# A minibinder at the helical surface of a DUF7768 domain

The starting design is a 92-residue minibinder that rests its second and third helices, and the loop between them, against a DUF7768 domain-containing protein. All structures and binding outcomes here are predictions, with no experimental measurements behind them.

Target sequence: MSEATLAIAKLRTNKPNPNYRPLIFVVAPFTEVVKKDPVIVHKVQSYCRFVYQHGGIPICPQLYLPQFINLHHSQEFQVATFINIVLLTKCAEAWSFGKPTHDMCYFIRFAKRKNKNIRYFNNEMEAN

Starting design: SLVEQFLNGELDAKEYADLAMKEAVQYIYGSGGEKEPSSEEAEILDDYKDAIYDAVEIYKIAIFPGFDAKESAANLRAAVEQTTANYKKALQ

Backbone model:
């Protein structure tokens, strides 16, 4: 049984609703996704699908905030950062994919300060 | 530093919070690349900056209508003072 499957099973413990899916924050490189590199965007989408396929609700603001927030505007970028923090706080766990970048390290430290379990996967979504 | 300007009264809480958040965004996202493992001193600095930015975020939430602005500013000052003292102690 994969680490992802075991993690979701643990989070479902004592949840009577069979349709329950825990919120999983996807930690991935934010600045690279903002650059709209199709390879990076598709990779982050695959991380979200991985969460979905294992029974979680993927929370990945990196994929949708750039659609309506101008991240080149300082004040809007500050609000985008705040939105990420709020959403991470509401998630059951954080799942980190790939080698951590500088911004990923900040969100990993934040998750630890909020006593959230963090799970680490490589770029191919294999448990580290 | 912005902390020193705030603590010595050169910046009020709102001015400090706005500038500190700009600094935080640059710190979090500025490199954009892979983060190398760092020294113990660099990790202590990261913890300090993280704690400062957490306090600033709490302040910015608390200044919405219905909140006591003087109390929120006093809470920010106390948190920044304590966090700075903790940082200096950690460097000893």
């Amino acid at each position: 049984m994969s680490e992802a499957t075991l993690a979701i099973a643990k989070l479902r413990t004592n949840k009577p609703n069979p349709n329950y899916r825990p919120l999983i924050f996807v930690v991935a490189p934010f600045t690279e996704v903002v650059k709209k590199d199709p390879v990076i965007v598709h990779k982050v989408q695959s991380y979200c699908r991985f969460v979905y396929q294992h029974g979680g609700i993927p929370i990945c603001p990196q994929l949708y905030l750039p659609q309506f927030i101008n991240l080149h505007h300082s004040q809007e970028f500050q609000v985008a950062t705040f939105i990420n923090i709020v959403l991470l706080t509401k998630c059951a766990e954080a799942w980190s994919f790939g080698k951590p970048t500088h911004d990923m390290c900040y969100f990993i430290r934040f998750a630890k300060r909020k006593n959230k379990n963090i799970r680490y996967f490589n770029n191919e979504m294999e448990a580290n | 530093s912005l902390v020193e300007q705030f603590l010595n009264g050169e910046l009020d809480a709102k001015e400090y919070a706005d500038l500190a958040m700009k600094e935080a965004v640059q710190y979090i996202y500025g490199s954009g690349g892979e983060k190398e493992p760092s020294s113990e001193e660099a990790e202590i600095l990261d913890d300090y900056k993280d704690a400062i930015y957490d306090a600033v975020e709490i302040y910015k939430i608390a200044i919405f209508p219905g909140f006591d602005a003087k109390e929120s500013a006093a809470n920010l000052r106390a948190a920044v003072e304590q966090t700075t003292a903790n940082y200096k102690k950690a460097l000893q």

On binder helix 2, Met21 and Val25 lie against target Gln78, while Ile28 and Tyr29 meet a largely aromatic patch. The connecting loop passes target His102 and Cys105. Helix 3 presents acidic side chains to target Arg109 and Arg113, then runs on to target Phe82. Each variant is made from, and compared with, the baseline, meaning the best design so far.

## Helix 3 and its neighbours

The first variant combines I28V and D50K. Binder Ile28 touches target Asp103 and Tyr106 and hydrogen-bonds through its backbone to His102. Binder Asp50 lies against target Tyr106 and forms salt bridges with Arg109 and Arg113. With these substitutions, predicted association deteriorates sharply, and no reliable bound arrangement emerges. Valine trims a hydrophobic side chain and lysine brings positive charge toward the arginines; either could be responsible.

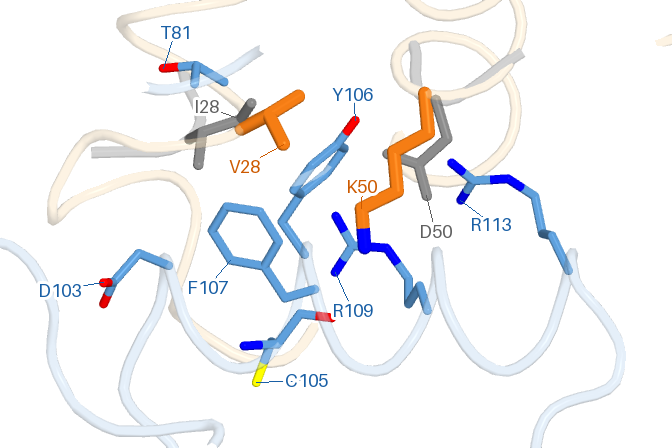
I28V and D50K overlaid on the baseline pose near target Tyr106, Arg109 and Arg113, with old side chains gray, new ones orange and target residues blue. In every panel, a dashed line is a polar contact in that particular model; the text follows the consensus of the predictions, so the two can differ.

Next come E34Q and I61Y. Binder Glu34, in the loop, only grazes target Lys99, Thr101 and His102, while binder Ile61 rests on target Phe82. The variant is predicted to perform like the baseline and is not kept. Gln34 now meets target Lys99, and Tyr61 adds a hydrogen bond to target Gln78 while staying on Phe82. Added contacts evidently need not improve a design.

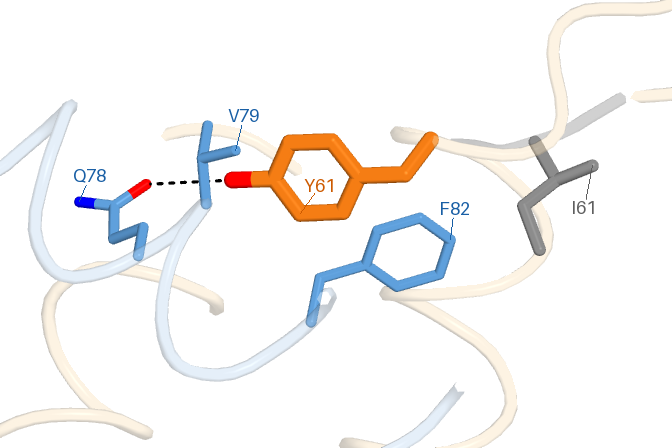
I61Y beside target Gln78, Val79 and Phe82.

D46F replaces a helix 3 aspartate that lies against target Arg109 and pairs with its charge. After this substitution, the binder is expected to bind more loosely. Its placement becomes uncertain, perhaps because a rigid ring fits too poorly to repay the lost salt bridge.

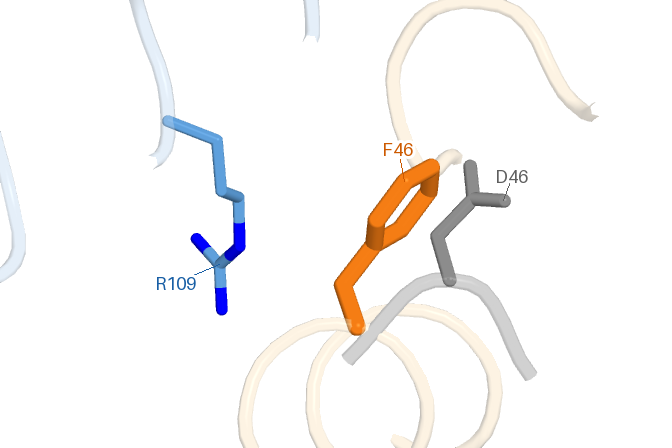
D46F beside target Arg109.

D46L changes the same aspartate, together with E57Q, where the binder's glutamate contacts target Phe82 and Ile85. With this pair, modelled association seems to improve, and both enter the baseline. Leu46 lies against target Arg109, while Gln57 only brushes its neighbours. Binder Tyr27 gains contact with target Tyr106, and binder Asp54 with target Phe110, but the loop draws away from target His102 and Cys105. Leucine may suit the arginine's hydrocarbon stem, though this variant cannot apportion the credit.

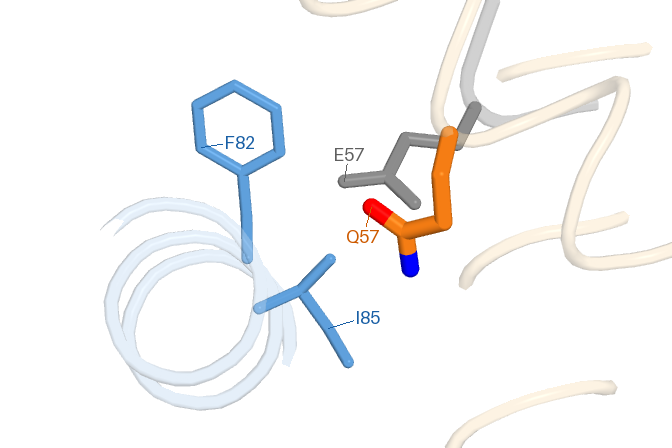
E57Q beside target Phe82 and Ile85.

D54L and F64R are tried together. Binder Asp54 touches target Phe110 and forms a salt bridge with Arg113; binder Phe64, in the loop after helix 3, leans on target Phe82. The variant falls far below the baseline in predicted binding. No dependable complex is found, and losing either the charge pair or the aromatic contact could explain that.

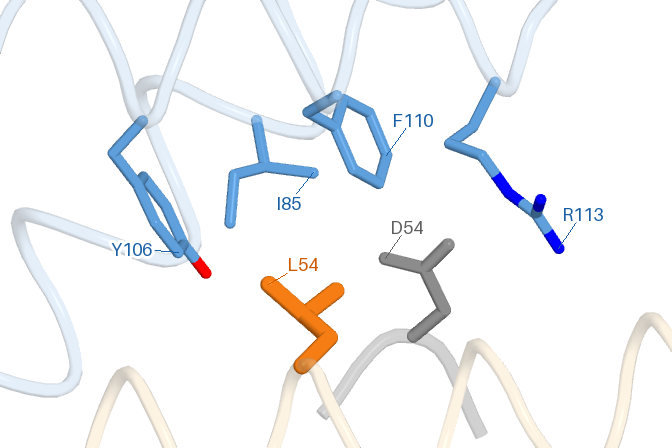
D54L among target Ile85, Tyr106, Phe110 and Arg113.

I61E puts an acid late in helix 3, where isoleucine contacts target Phe82. After this substitution, the binder is predicted to bind tighter, and Glu61 is carried forward. It reaches target Val86 as well as Phe82. Binder Met21 and Val25 gain target Phe82 and Thr81, respectively. Binder Asp54 trades its contact with target Phe110 for a salt bridge to Lys114, and binder Asp50 stops packing against target Arg113. The benefit may come from a resettling of both helices.

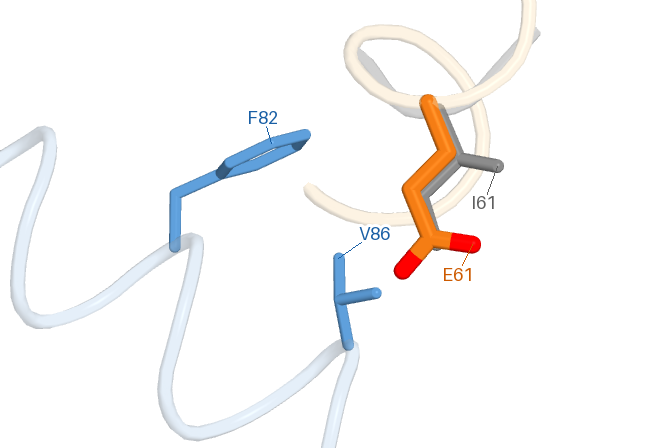
I61E beside target Phe82 and Val86.

## The connecting loop and the face of helix 3

K35D reverses the charge of a binder loop residue that only skims target Pro100 and His102. With K35D, predicted association improves, and the variant becomes the baseline. Asp35 hydrogen-bonds to target His102 and nestles against it and Cys105, while the backbone of binder Gly30 also bonds to that histidine. A short hydrogen-bond acceptor plausibly anchors the loop better than a long, flexible lysine.

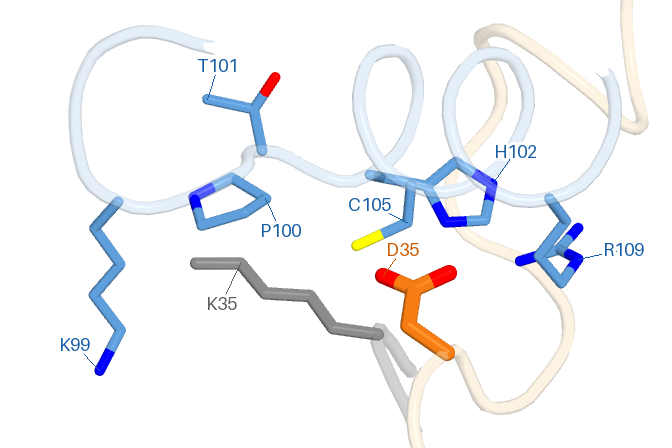
K35D near target Pro100, His102, Cys105 and Arg109.

L46Q exchanges the binder leucine lying on target Arg109 for a polar residue of similar size. On assessment, its computed binding is far poorer than the baseline's. The binder has no convincing placement, which suggests that hydrophobic character matters here, beyond simply filling space.

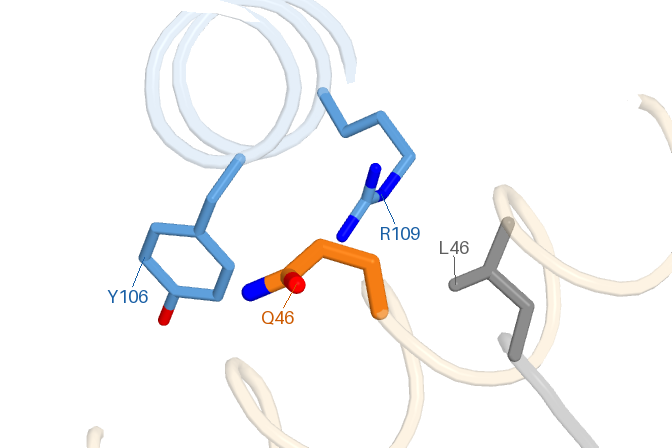
L46Q superimposed on the baseline pose beside target Tyr106 and Arg109.

E61L puts a hydrophobic residue where the binder's glutamate meets target Phe82 and Val86. After E61L, looser binding is expected. Leu61 keeps only Phe82. Binder Tyr29 and Gln57 gain hydrogen bonds, but Met21, Val25 and Ile28 on helix 2 each lose some packing. Despite its nonpolar neighbours, glutamate apparently seats the whole binder better.

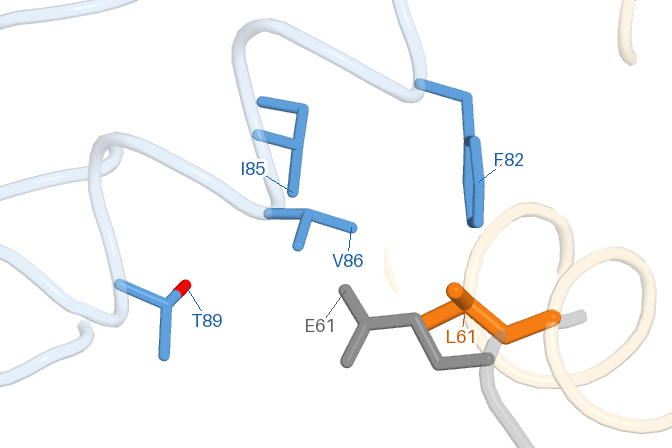
E61L near target Phe82, Ile85, Val86 and Thr89.

D50Q neutralizes the binder aspartate that forms a salt bridge with target Arg109. With this change, modelled association deteriorates greatly. No bound geometry can be trusted, and the likely reason is that an amide cannot replace the attraction between opposite charges.

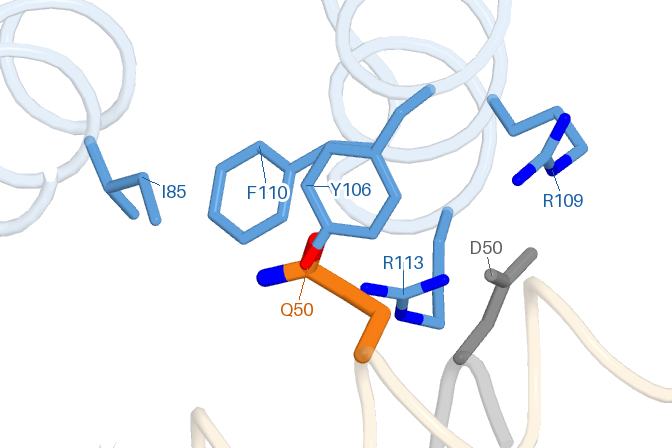
D50Q overlaid on the baseline pose near target Tyr106, Arg109 and Arg113.

D35P removes the loop aspartate that hydrogen-bonds to target His102 and touches Cys105. The resulting binder is predicted to underperform the baseline. Pro35 makes only glancing contact with target Cys105, and binder Gly30 loses its backbone bond to the histidine. Proline's side chain cannot accept a hydrogen bond, and its ring may also bend the loop unfavorably.

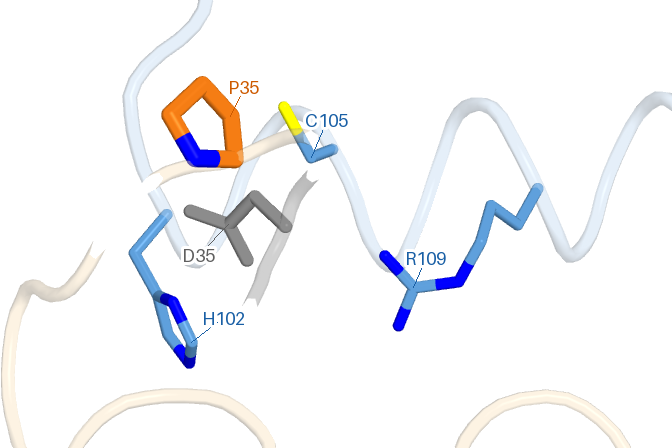
D35P beside target His102, Cys105 and Arg109.

## Helix 2 and the aromatic patch

I28L moves a branch point in the binder side chain that now sits against target Asp103, Tyr106 and Phe107. After I28L, the binder is expected to bind far more loosely, and its position is unresolved. Since leucine and isoleucine are isomers, the site probably selects for shape as well as hydrophobicity.

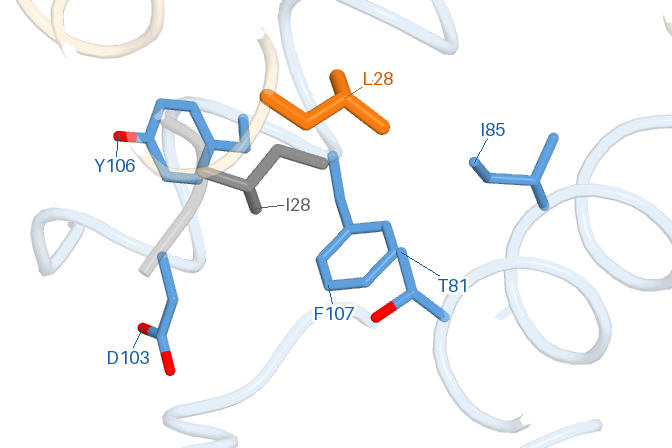
I28L among target Asp103, Tyr106 and Phe107.

Y29N replaces the binder tyrosine lodged among target Phe30, Phe77, Thr81, Asp103 and Phe107. With asparagine there, computed association falls steeply, leaving no credible docking. A small amide presumably cannot cover the nonpolar surface that the ring spans.

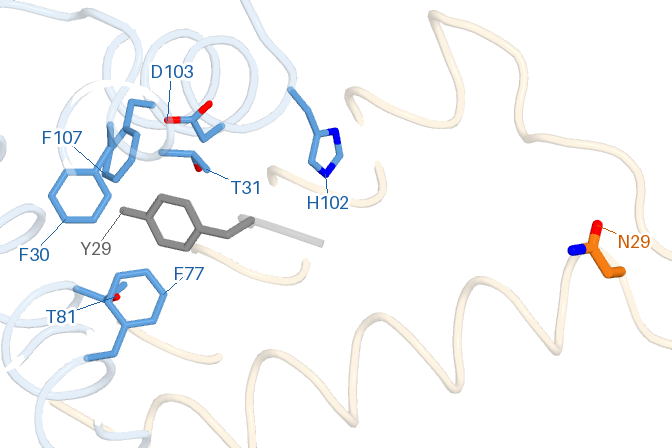
Y29N superimposed on the baseline pose among target Phe30, Phe77, Thr81 and Phe107.

## Across both helices

A24L accompanies L46Q. Binder Ala24, on helix 2, has no consistent contact with the target, while binder Leu46 rests on target Arg109. The pair is predicted to underperform the baseline by a wide margin, with no well-defined complex. L46Q alone gives a similar result, so the effect of Leu24 remains unknown.

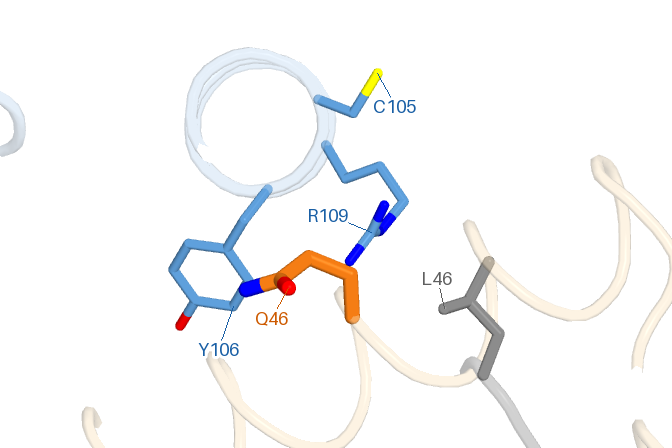
L46Q overlaid on the baseline pose near target Cys105, Tyr106 and Arg109.

E61N shortens and neutralizes the binder side chain touching target Phe82 and Val86. After E61N, much weaker binding is predicted. Asn61 retains Phe82 but not Val86. Binder Gln57, which in the baseline touches target Phe82 and hydrogen-bonds to its backbone, loses these interactions. Polarity alone seems insufficient at position 61; glutamate's reach, charge or both may matter.

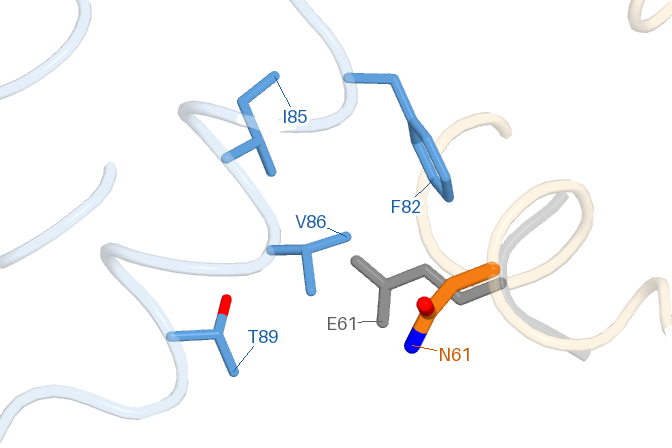
E61N near target Phe82, Ile85, Val86 and Thr89.

M21I is combined with L46Q. Binder Met21 lies across target Thr81 and Phe82, and binder Leu46 against target Arg109. With both substitutions, predicted association worsens severely. The binder sits differently, and neither new residue keeps a lasting hold on the target. Gln46 could account for the loss, so Ile21 cannot be judged separately.

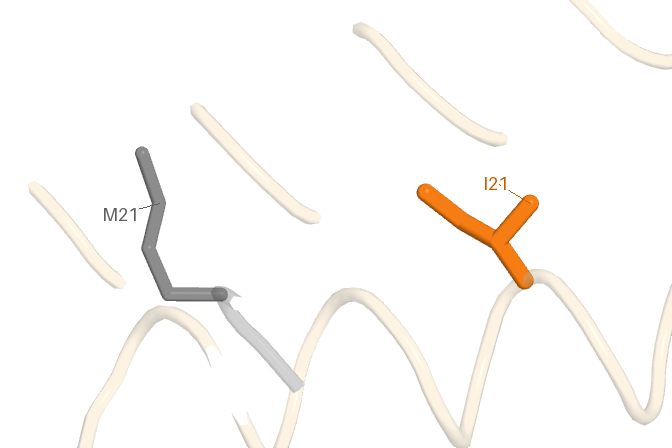
M21I with the baseline binder superimposed on the new pose, and no target residue near enough to draw.

Y53F and K60G both alter helix 3. Binder Tyr53 grazes target Tyr106, and binder Lys60 leans on target Phe82. In modelled binding, this variant trails the baseline. Phe53 remains marginal, and Gly60 scarcely reaches the target. Some packing appears elsewhere, but binder Asp54 loses its salt bridge to target Lys114, and binder Gln57 its bond to the target backbone. Glycine may cost both packing and helix stability, although the missing tyrosine hydroxyl could contribute.

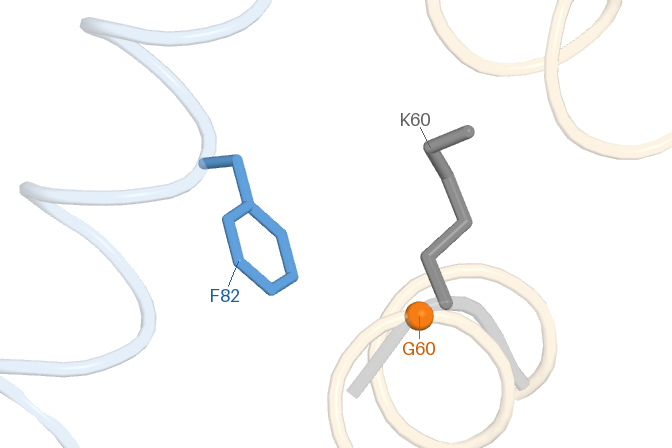
K60G beside target Phe82.

L46D restores the starting aspartate in place of the binder leucine on target Arg109. After this reversal, the binder is expected to bind much more loosely. Asp46 does not recover its salt bridge or any stable target contact. Binder Tyr27 gains a hydrogen bond to target Arg109, but binder Asp35 lets go of target His102 and Cys105. Because Gln57 stays in the binder, this supports a contribution from leucine itself, perhaps partly through positioning the loop.

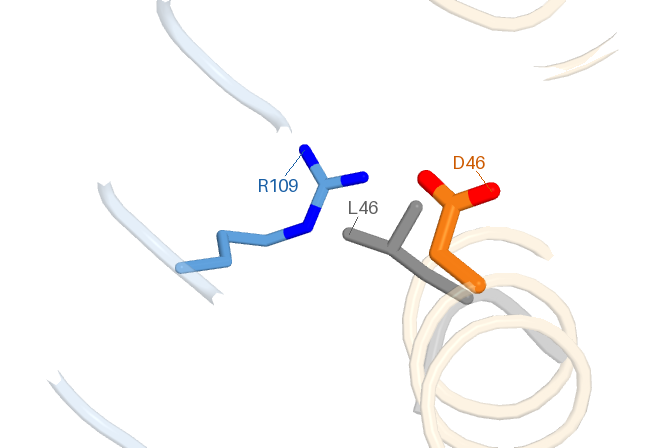
L46D beside target Arg109.

## The whole interface

The best design carries K35D, D46L, E57Q and I61E, and its predicted binding is far better than that of the start, with a confidently modelled interface.

Final design: SLVEQFLNGELDAKEYADLAMKEAVQYIYGSGGEDEPSSEEAEILLDYKDAIYDAVQIYKEAIFPGFDAKESAANLRAAVEQTTANYKKALQ

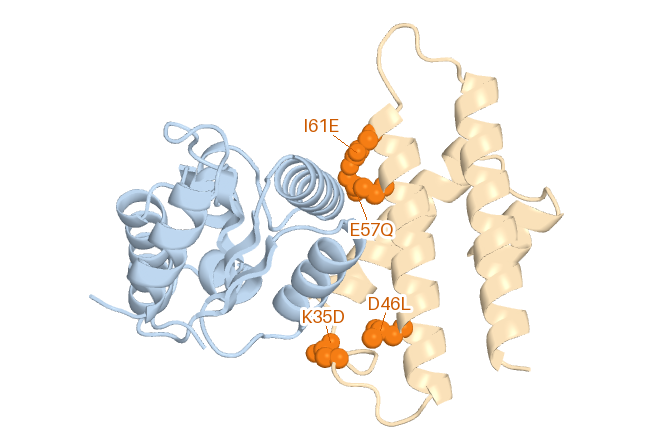
The final complex, with the target pale blue, the binder pale orange and side chains that differ from the start as orange spheres.

On binder helix 2, the predictions favor closely fitted nonpolar surfaces: isoleucine at 28 against target Tyr106 and Phe107, and tyrosine at 29 among target Phe30, Phe77 and Phe107. Binder Met21 and Val25 extend this surface, though neither is tested alone. In the loop, aspartate at 35 is preferred to lysine or proline, probably because it engages target His102.

On helix 3, they favor leucine at 46 and an acid at 50, both facing target Arg109. Binder Asp54 pairs with target Arg113 and Lys114, and binder Gln57 and Lys60 meet target Phe82, although the evidence for these positions comes from paired substitutions. At binder position 61, glutamate, reaching target Phe82 and Val86, fares best among the residues tried.

The changes to avoid, according to these predictions, are reshaping the binder's Ile28, swapping its Tyr29 for a small polar residue, removing the negative charge at 50, placing a polar or aromatic residue at 46, and substituting leucine or asparagine at 61.